Nanobody substitutions against G10 protein

The target is G10, a eukaryotic protein, and the sequence used here may cover just one domain of it. The nanobody's site is a largely helical surface that mixes aromatic, aliphatic and charged side chains.

Target sequence: MPRIRTTQTRPPPEGFEEIEPILEEYETKMRDAENETHEGKRKAESVWPIMRITHMRSRYIYDLFYKREAISRELYEWLLEQKYADAALIAKWKRLDAHLWNAYIALD

Starting nanobody: QVQLVESGGGLVQAGGSLRLSCAASGSIFGIFLYGWYRQAPGKQRELVAVIFYGGETYYADSVEGRSTISSDNAKNTVYLQLSSLKPEDTAVYYCNAVKMSSLNTPDEEEYWGQGTQVTVSS

Structure prediction before any mutation:
């Protein structure tokens, strides 16, 4: 549904080209899930595949920036502005992972 | 590489309750999305409940209000509490895990347990 970029934005920052194919695969999965007919039809059952894909895409971007340090802050912030990831999920994950991080990093 | 083992199924009278457990083991590092599905004879497997990392949950309409999914991350175990059981709930219940931390591909690593039988008598 929300295919239209809502911002009159600057071109994508450097590095977008390397991850664009994977983001397009997520977009294709999202489109396919939106087009599927669900026999029996419940709201939860119709929404679940879309939510699953949104969580996975958001986690991919979170991991790229926070865990793998594979993209710049400029690209990361641009991806959030363009709604490639759910900022509320990422904020929650930052808190959860920081708790576990403190436990594991204490070994060093 | 991830193994899922369900337990807690059995025979129960209509109106009764059961708690199903799913223990995860093996290469369980990372973030997983856990779910319970069920399949009655001659029917398609259907979603029952899902729990996301961080605790957000979703339920199929047929079990909403009568089920609770929860997780104990320290034990790598996911639970499904079923109550007010009906004969229509009779099925094999499967635990499902999907690894969320994709590296370079959106392909999902998905794992299934062997299932546990729940039978609800009239």
């Amino acid at each position: 549904m929300p295919r239209i970029r809502t911002t009159q934005t600057r071109p994508p920052p450097e590095g977008f080209e390397e991850i664009e194919p994977i983001l397009e695969e997520y977009e294709t999965k999202m489109r396919d899930a939106e087009n599927e007919t669900h026999e029996g039809k419940r709201k939860a059952e119709s929404v679940w595949p879309i939510m699953r894909i949104t969580h996975m895409r958001s986690r991919y971007i979170y991991d790229l920036f926070y865990k793998r340090e594979a993209i710049s802050r400029e690209l990361y912030e641009w991806l959030l502005e363009q709604k490639y990831a759910d900022a509320a999920l990422i904020a929650k994950w930052k808190r959860l992972d920081a708790h576990l991080w403190n436990a594991y990093i204490a070994l060093d | 590489q991830v193994q899922l083992v369900e337990s807690g199924g059995g025979l129960v009278q209509a109106g009764g309750s059961l708690r199903l457990s799913c223990a995860a083991s093996g290469s369980i590092f990372g973030i997983f999305l856990y779910g319970w599905y069920r399949q009655a004879p001659g029917k398609q497997r259907e979603l029952v409940a899902v729990i996301f990392y961080g605790g957000e949950t979703y339920y199929a309409d047929s079990v909403e209000g009568r089920s609770t999914i929860s997780s104990d991350n320290a034990k790598n175990t996911v639970y499904l509490q079923l109550s007010s059981l009906k004969p229509e709930d009779t099925a094999v219940y499967y635990c499902n895990a999907v690894k969320m931390s994709s590296l370079n591909t959106p392909d999902e690593e998905e794992y299934w347990g062997q299932g546990t039988q729940v039978t609800v008598s009239s």

All structures and binding outcomes here come from computation, and none has been measured. Residues are numbered sequentially along each chain, without an antibody numbering scheme. Every substitution is in the nanobody, and each mutant is built on the working design, the best one so far, which at first is the starting sequence.

The first mutant combines G54L in CDR2 with D107F in CDR3, and next to the working design it is predicted to bind far worse. Binder Gly54 only grazes target Lys92 and Leu96, while binder Asp107 lies near the like-charged target Glu25. Removing that repulsion might seem useful, but the mutant has no reliable modelled placement, so neither substitution can be judged alone.

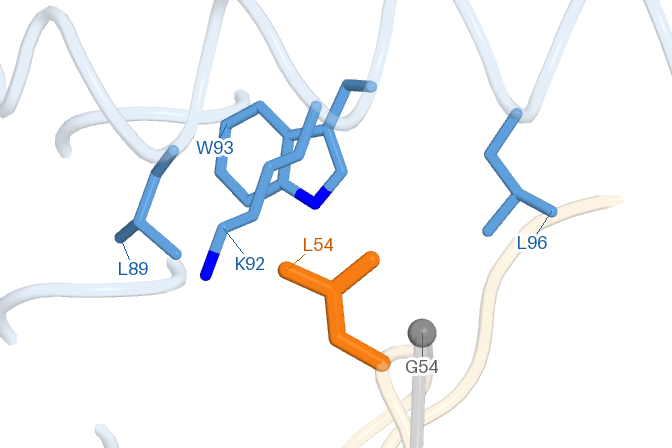
G54L near target Lys92, Trp93 and Leu96, with the old side chain gray, the new one orange and target residues blue. Here and below, any dashes link polar atoms that lie close in one sampled model; a bond that most other predictions lack is treated as absent in the text.

Predicted binding with E56A, in CDR2, worsens. Binder Glu56 makes only light contact with target Met51 and His55, yet shortening it to alanine leaves the complex uncertain. The glutamate may matter more than those contacts suggest.

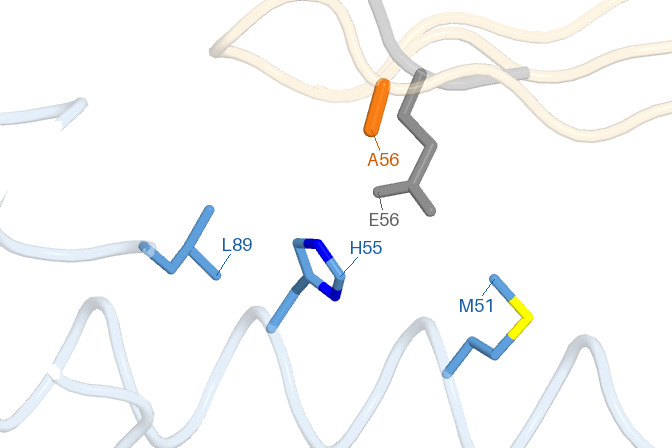
E56A near target Met51, His55 and Leu89.

For this binder, G54Q with E110D is expected to hinder binding greatly. In CDR3, binder Glu110 forms a salt bridge with target Arg52. Aspartate keeps the charge with less reach, while glutamine adds bulk near target Lys92. Either could be responsible, since no dependable complex emerges.

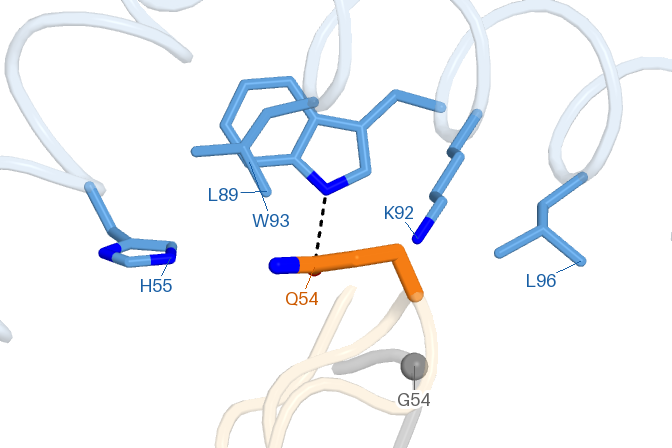
G54Q near target Lys92, Trp93 and Leu96.

The Y58F mutant, altered in CDR2, is predicted to bind better than the working design. Binder Tyr58 rests against target Met51, whereas phenylalanine also reaches target Ala44, Val47 and Trp48. Losing the hydroxyl probably lets the ring settle into this nonpolar patch. Elsewhere, binder Asp61 gains a hydrogen bond to the backbone of target Lys43, and binder Leu33 loses contact with target Arg52. Y58F is carried forward.

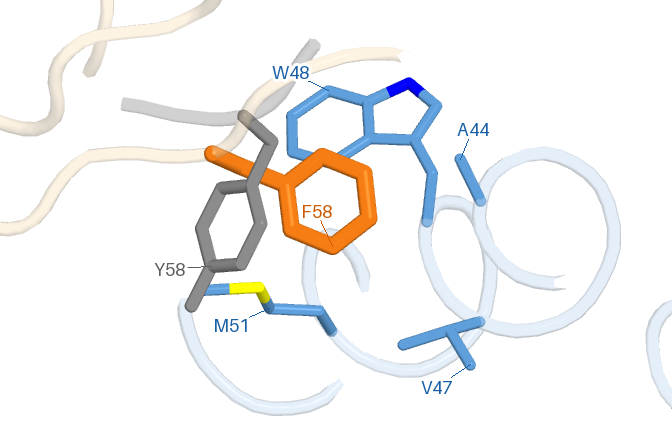
Y58F with target Ala44, Val47, Trp48 and Met51.

Modelled binding with F32Y and G54R worsens sharply. In CDR1, binder Phe32 lies against target His55, Met56, Arg59 and Trp93. Tyrosine adds a hydroxyl to that enclosed ring, and arginine at 54 would bring positive charge near target Lys92. Both are plausible liabilities, but the mutant cannot be placed reliably.

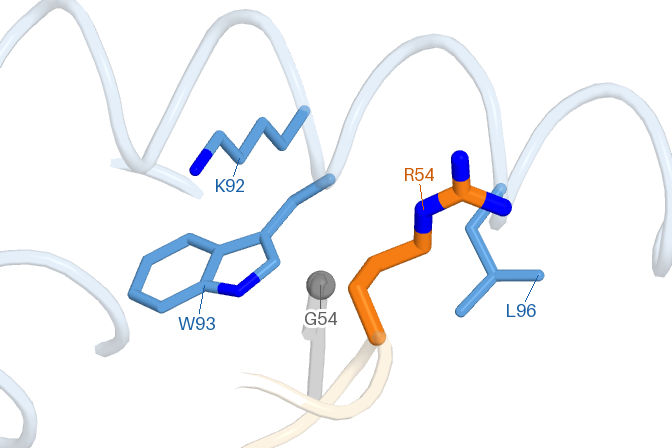
G54R near target Lys92, Trp93 and Leu96.

Together, F52Y, E56G and Y59M in CDR2 are predicted to hinder binding severely. Binder Phe52 sits against target Trp48, Met51 and His55, and in the working design binder Glu56 hydrogen-bonds to that same histidine. Binder Tyr59 merely brushes target Ala44. The new complex is uncertain, though losing the glutamate fits the E56A result.

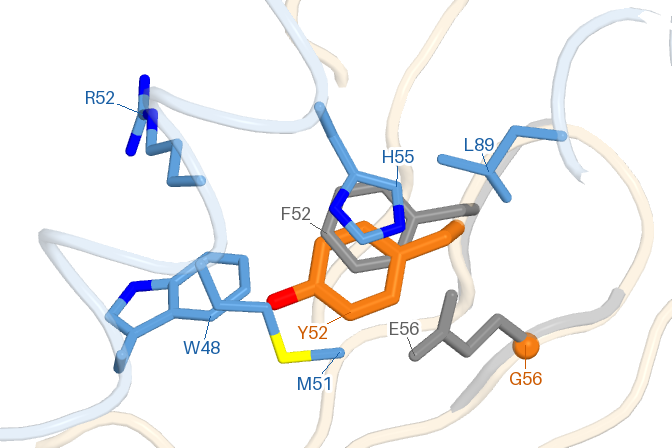
F52Y and E56G laid onto the earlier design's pose, near target Trp48, Met51 and His55.

Next to the working design, the mutant with F52D, F58M and L103Q is expected to bind worse. Binder Asp52 hydrogen-bonds to target His55 but gives up the ring's contacts with target Trp48 and Met51. Binder Met58 covers the same patch as phenylalanine, while in CDR3 binder Gln103 only skims target Arg68, which leucine lay against. Lost nonpolar contact is a likely cost, though the substitutions are not separated.

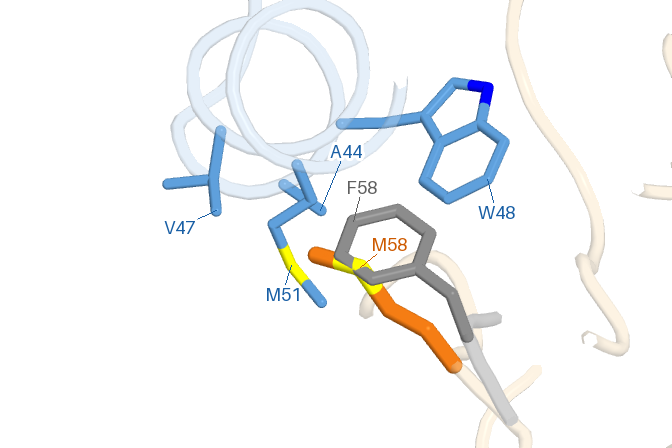
F58M with target Ala44, Val47, Trp48 and Met51.

Computed binding with Y53W and T57R, both in CDR2, worsens. Binder Tyr53 contacts target Trp93, Leu96, Asp97 and Leu100 and hydrogen-bonds to the aspartate. Tryptophan keeps only the Trp93 and Leu96 contacts, suggesting that a larger ring is no replacement for the hydroxyl. Binder Arg57 finds no stable partner, where threonine grazed target Met51.

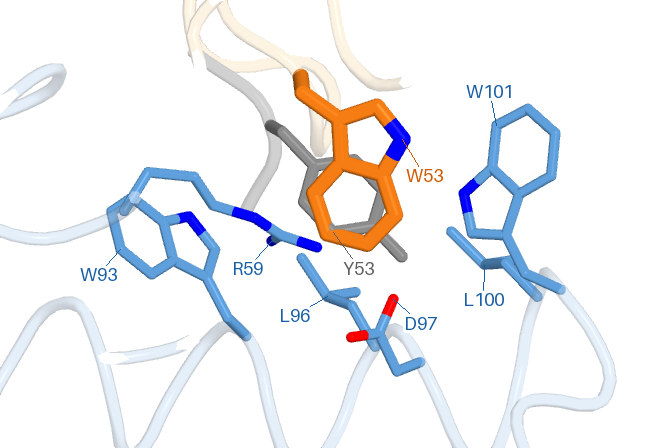
Y53W with target Trp93, Leu96, Asp97 and Leu100.

For this binder, E56H is predicted to hinder binding greatly. The glutamate's contact with target Met51 and its hydrogen bond to target His55 both disappear, and the histidine only brushes target Lys92. Taken with E56A, this suggests that the position needs glutamate's reach and its ability to accept a hydrogen bond.

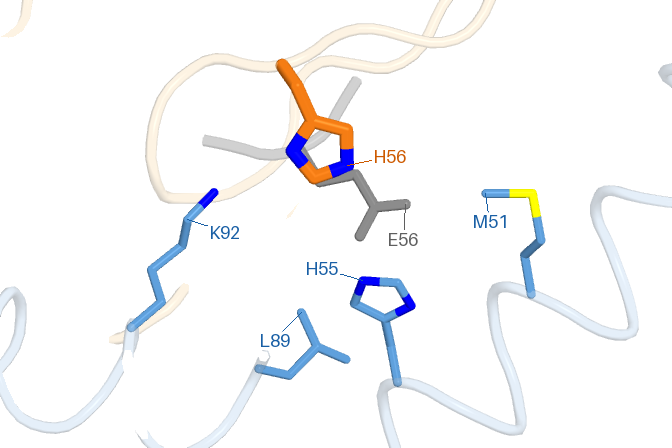
E56H near target Met51, His55 and Lys92.

The mutant with F52L and E56I is modelled as binding far worse than the working design. It removes both the ring beside target Trp48 and the hydrogen-bond partner of target His55, and no trustworthy complex results. Since losing binder Glu56 is costly by itself, this says little about leucine at 52.

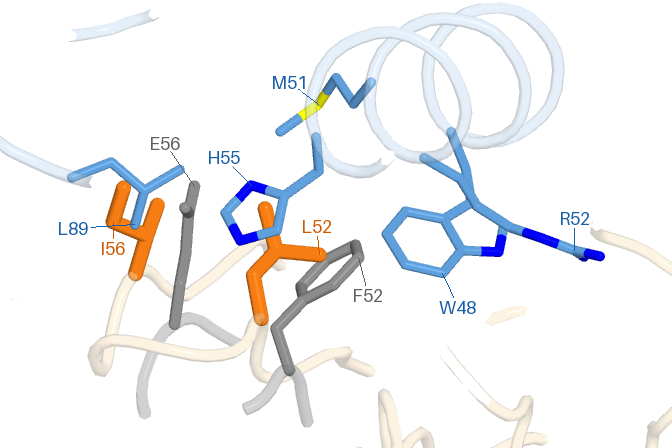
F52L and E56I near target Trp48, Met51 and His55.

Predicted binding with F32L and P106A improves greatly. Binder Leu32 keeps the contacts with target Met56 and Arg59 and lets go of target His55 and Trp93. In CDR3, binder Ala106 retains proline's contacts with target Glu25, Tyr26 and Lys29 and adds a backbone hydrogen bond to Glu25, perhaps using the amide hydrogen that proline lacks. Binder Met100 and Leu103 also gain contact with target Tyr60, hinting that the loop has reseated. The credit cannot be divided, and both substitutions are carried forward.

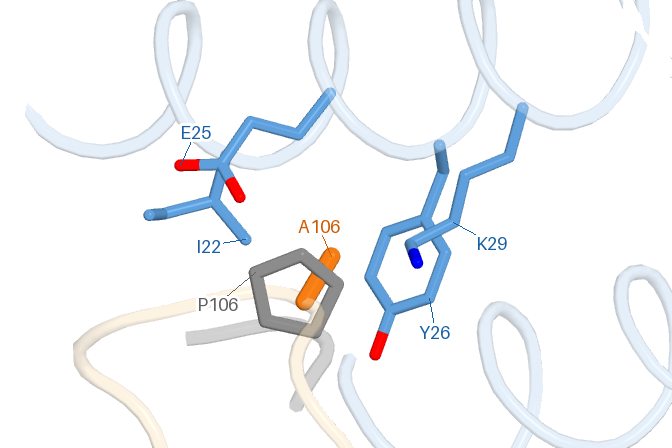
P106A with target Glu25, Tyr26 and Lys29.

In this design, M100R in CDR3 is expected to hinder binding. Binder Met100 lies along target Arg59 and Tyr60. With arginine the nanobody adopts a different pose, and the new side chain forms a salt bridge with target Asp86. That pairing apparently does not make up for leaving the earlier arrangement.

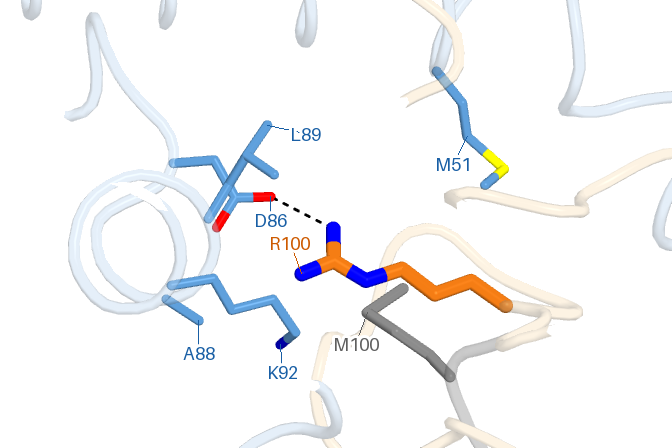
M100R near target Asp86, Leu89 and Lys92, with the old binder laid onto the new pose.

Next to the working design, the mutant with F52Y and G54L is predicted to bind far worse. It adds a hydroxyl to the ring beside target Trp48 and Met51, and a side chain where glycine skims target Lys92 and Leu96. No convincing placement is found. Each substitution has appeared in another poor mutant, but neither alone.

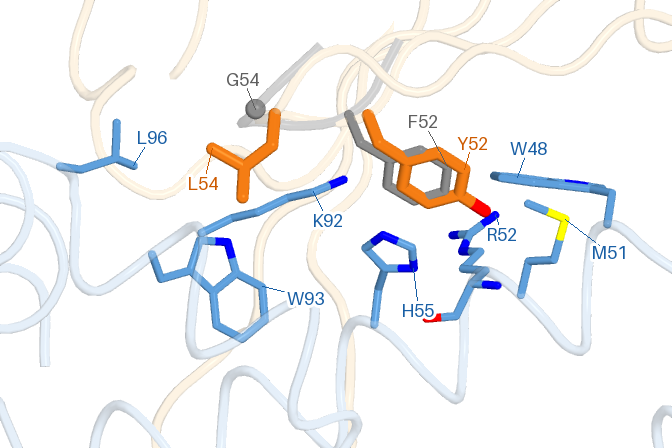
F52Y and G54L near target Trp48, Met51, His55, Lys92 and Leu96.

Modelled binding with G54V, M100E and L103F holds about steady. Binder Val54 gains contact with target Leu89, Lys92 and Trp93. Binder Glu100 hydrogen-bonds to the backbone of target Tyr60 but sits near the like-charged target Asp63. Binder Phe103 only grazes target Arg68, whereas leucine also met target Tyr60, Asp63 and Leu64. Gains and losses may cancel, and the working design stays.

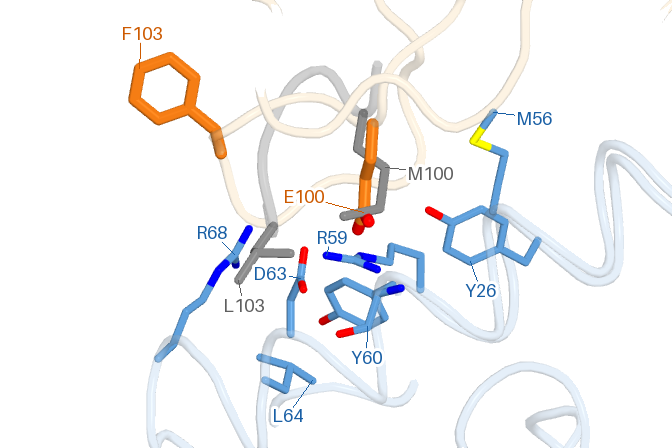
M100E and L103F near target Tyr60, Asp63, Leu64 and Arg68.

For this binder, F29V, L32R and L103F together are predicted to be roughly binding-neutral. In CDR1, binder Val29 loses phenylalanine's contact with target Leu100. Binder Arg32 still lies against target Met56 and Arg59, despite sharing the latter's charge, and binder Phe103 keeps most of leucine's contacts. These positions seem fairly tolerant, but nothing is carried forward.

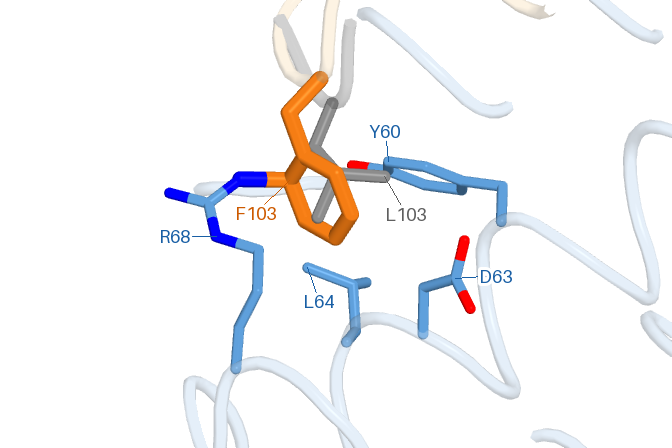
L103F with target Tyr60, Asp63, Leu64 and Arg68.

The CDR3 mutant with V98A, M100R and L103G is expected to bind better than the working design. Binder Arg100 now lies along target Met56, Arg59 and Tyr60, hydrogen-bonds to target Tyr26 and forms a salt bridge with target Asp63. Binder Ala98 and Gly103 largely give up the contacts of valine and leucine. Since M100R alone fared worse, the smaller neighbors probably make room for it, particularly where leucine lay against target Asp63. Binder Asn104 gains a hydrogen bond to target Tyr60, while binder Ala106 loses its bond to target Glu25. All three substitutions are carried forward.

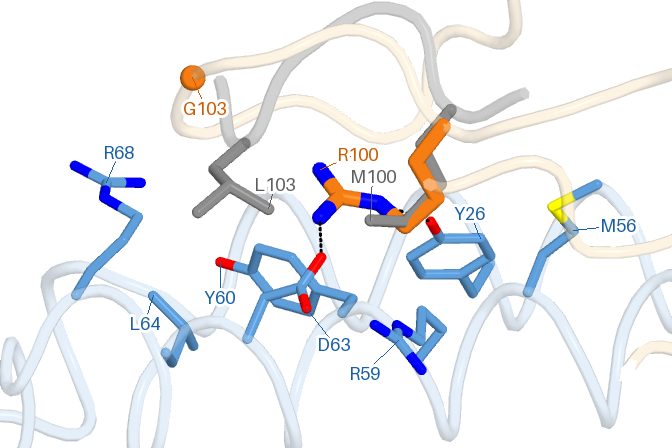
M100R and L103G with target Tyr26, Met56, Arg59, Tyr60 and Asp63.

Computed binding with G54V alone holds roughly level. Binder Gly54 makes a backbone hydrogen bond to target Lys92 in the working design, and valine trades it for side-chain contact with target Leu89, Lys92, Trp93 and Leu96. The position therefore has some room, though filling it brings no clear benefit, and glycine stays.

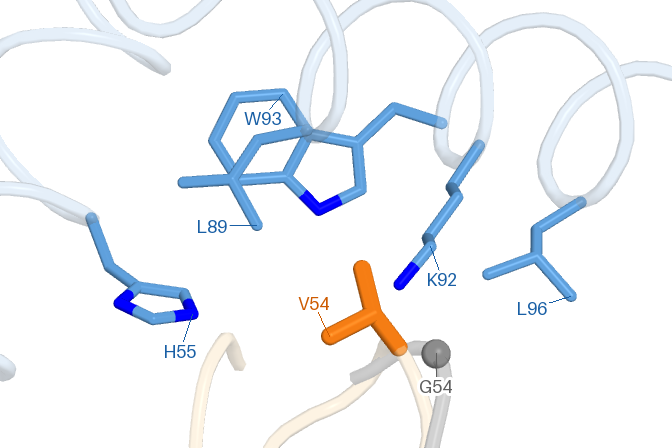
G54V with target Leu89, Lys92, Trp93 and Leu96.

For this binder, N96Q with A98E, both in CDR3, is predicted to be about binding-neutral. Binder position 96 has no lasting target contact either way. Binder Glu98 meets target Met56 more fully than alanine did and forms a salt bridge with target Arg52. That arginine already pairs with binder Glu108 and Glu110, so another acid may add little. Neither substitution is kept.

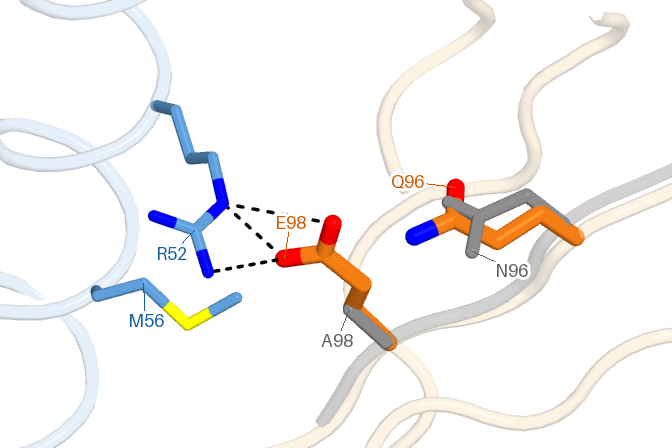
A98E and N96Q near target Arg52 and Met56.

The best design overall carries F32L, Y58F, V98A, M100R, L103G and P106A. It is predicted to bind far better than the starting nanobody, and its interface is modelled with confidence.

Final nanobody: QVQLVESGGGLVQAGGSLRLSCAASGSIFGILLYGWYRQAPGKQRELVAVIFYGGETFYADSVEGRSTISSDNAKNTVYLQLSSLKPEDTAVYYCNAAKRSSGNTADEEEYWGQGTQVTVSS

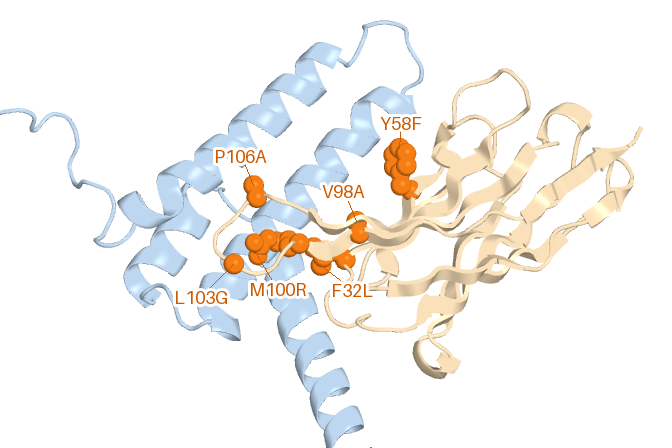
The whole final complex, with the target pale blue, the binder pale orange and side chains that differ from the start as orange spheres.

The predictions favor nonpolar cover for the target patch of Ala44, Val47, Trp48 and Met51, supplied by binder Phe52 and Phe58 with Leu33, Leu47 and Val50 around Trp48. They also favor binder Glu56 as the partner of target His55, and binder Tyr53 for its ring against target Trp93 and Leu96 and its hydrogen bond to target Asp97. Binder Glu108 and Glu110 pair with target Arg52, and an extra acid there brings no clear predicted gain. Leucine at binder 32 and alanine at 106 are favored as a pair, while arginine at 100 reaches target Asp63 when accompanied by small residues at 98 and 103.

The clearest things to avoid, on these predictions, are replacing binder Glu56 and introducing Arg100 with bulky neighbors still in place. Replacing binder Phe52 or Tyr53, or putting anything larger than valine at 54, also accompanies weaker predicted binding, although those changes appear only in combinations.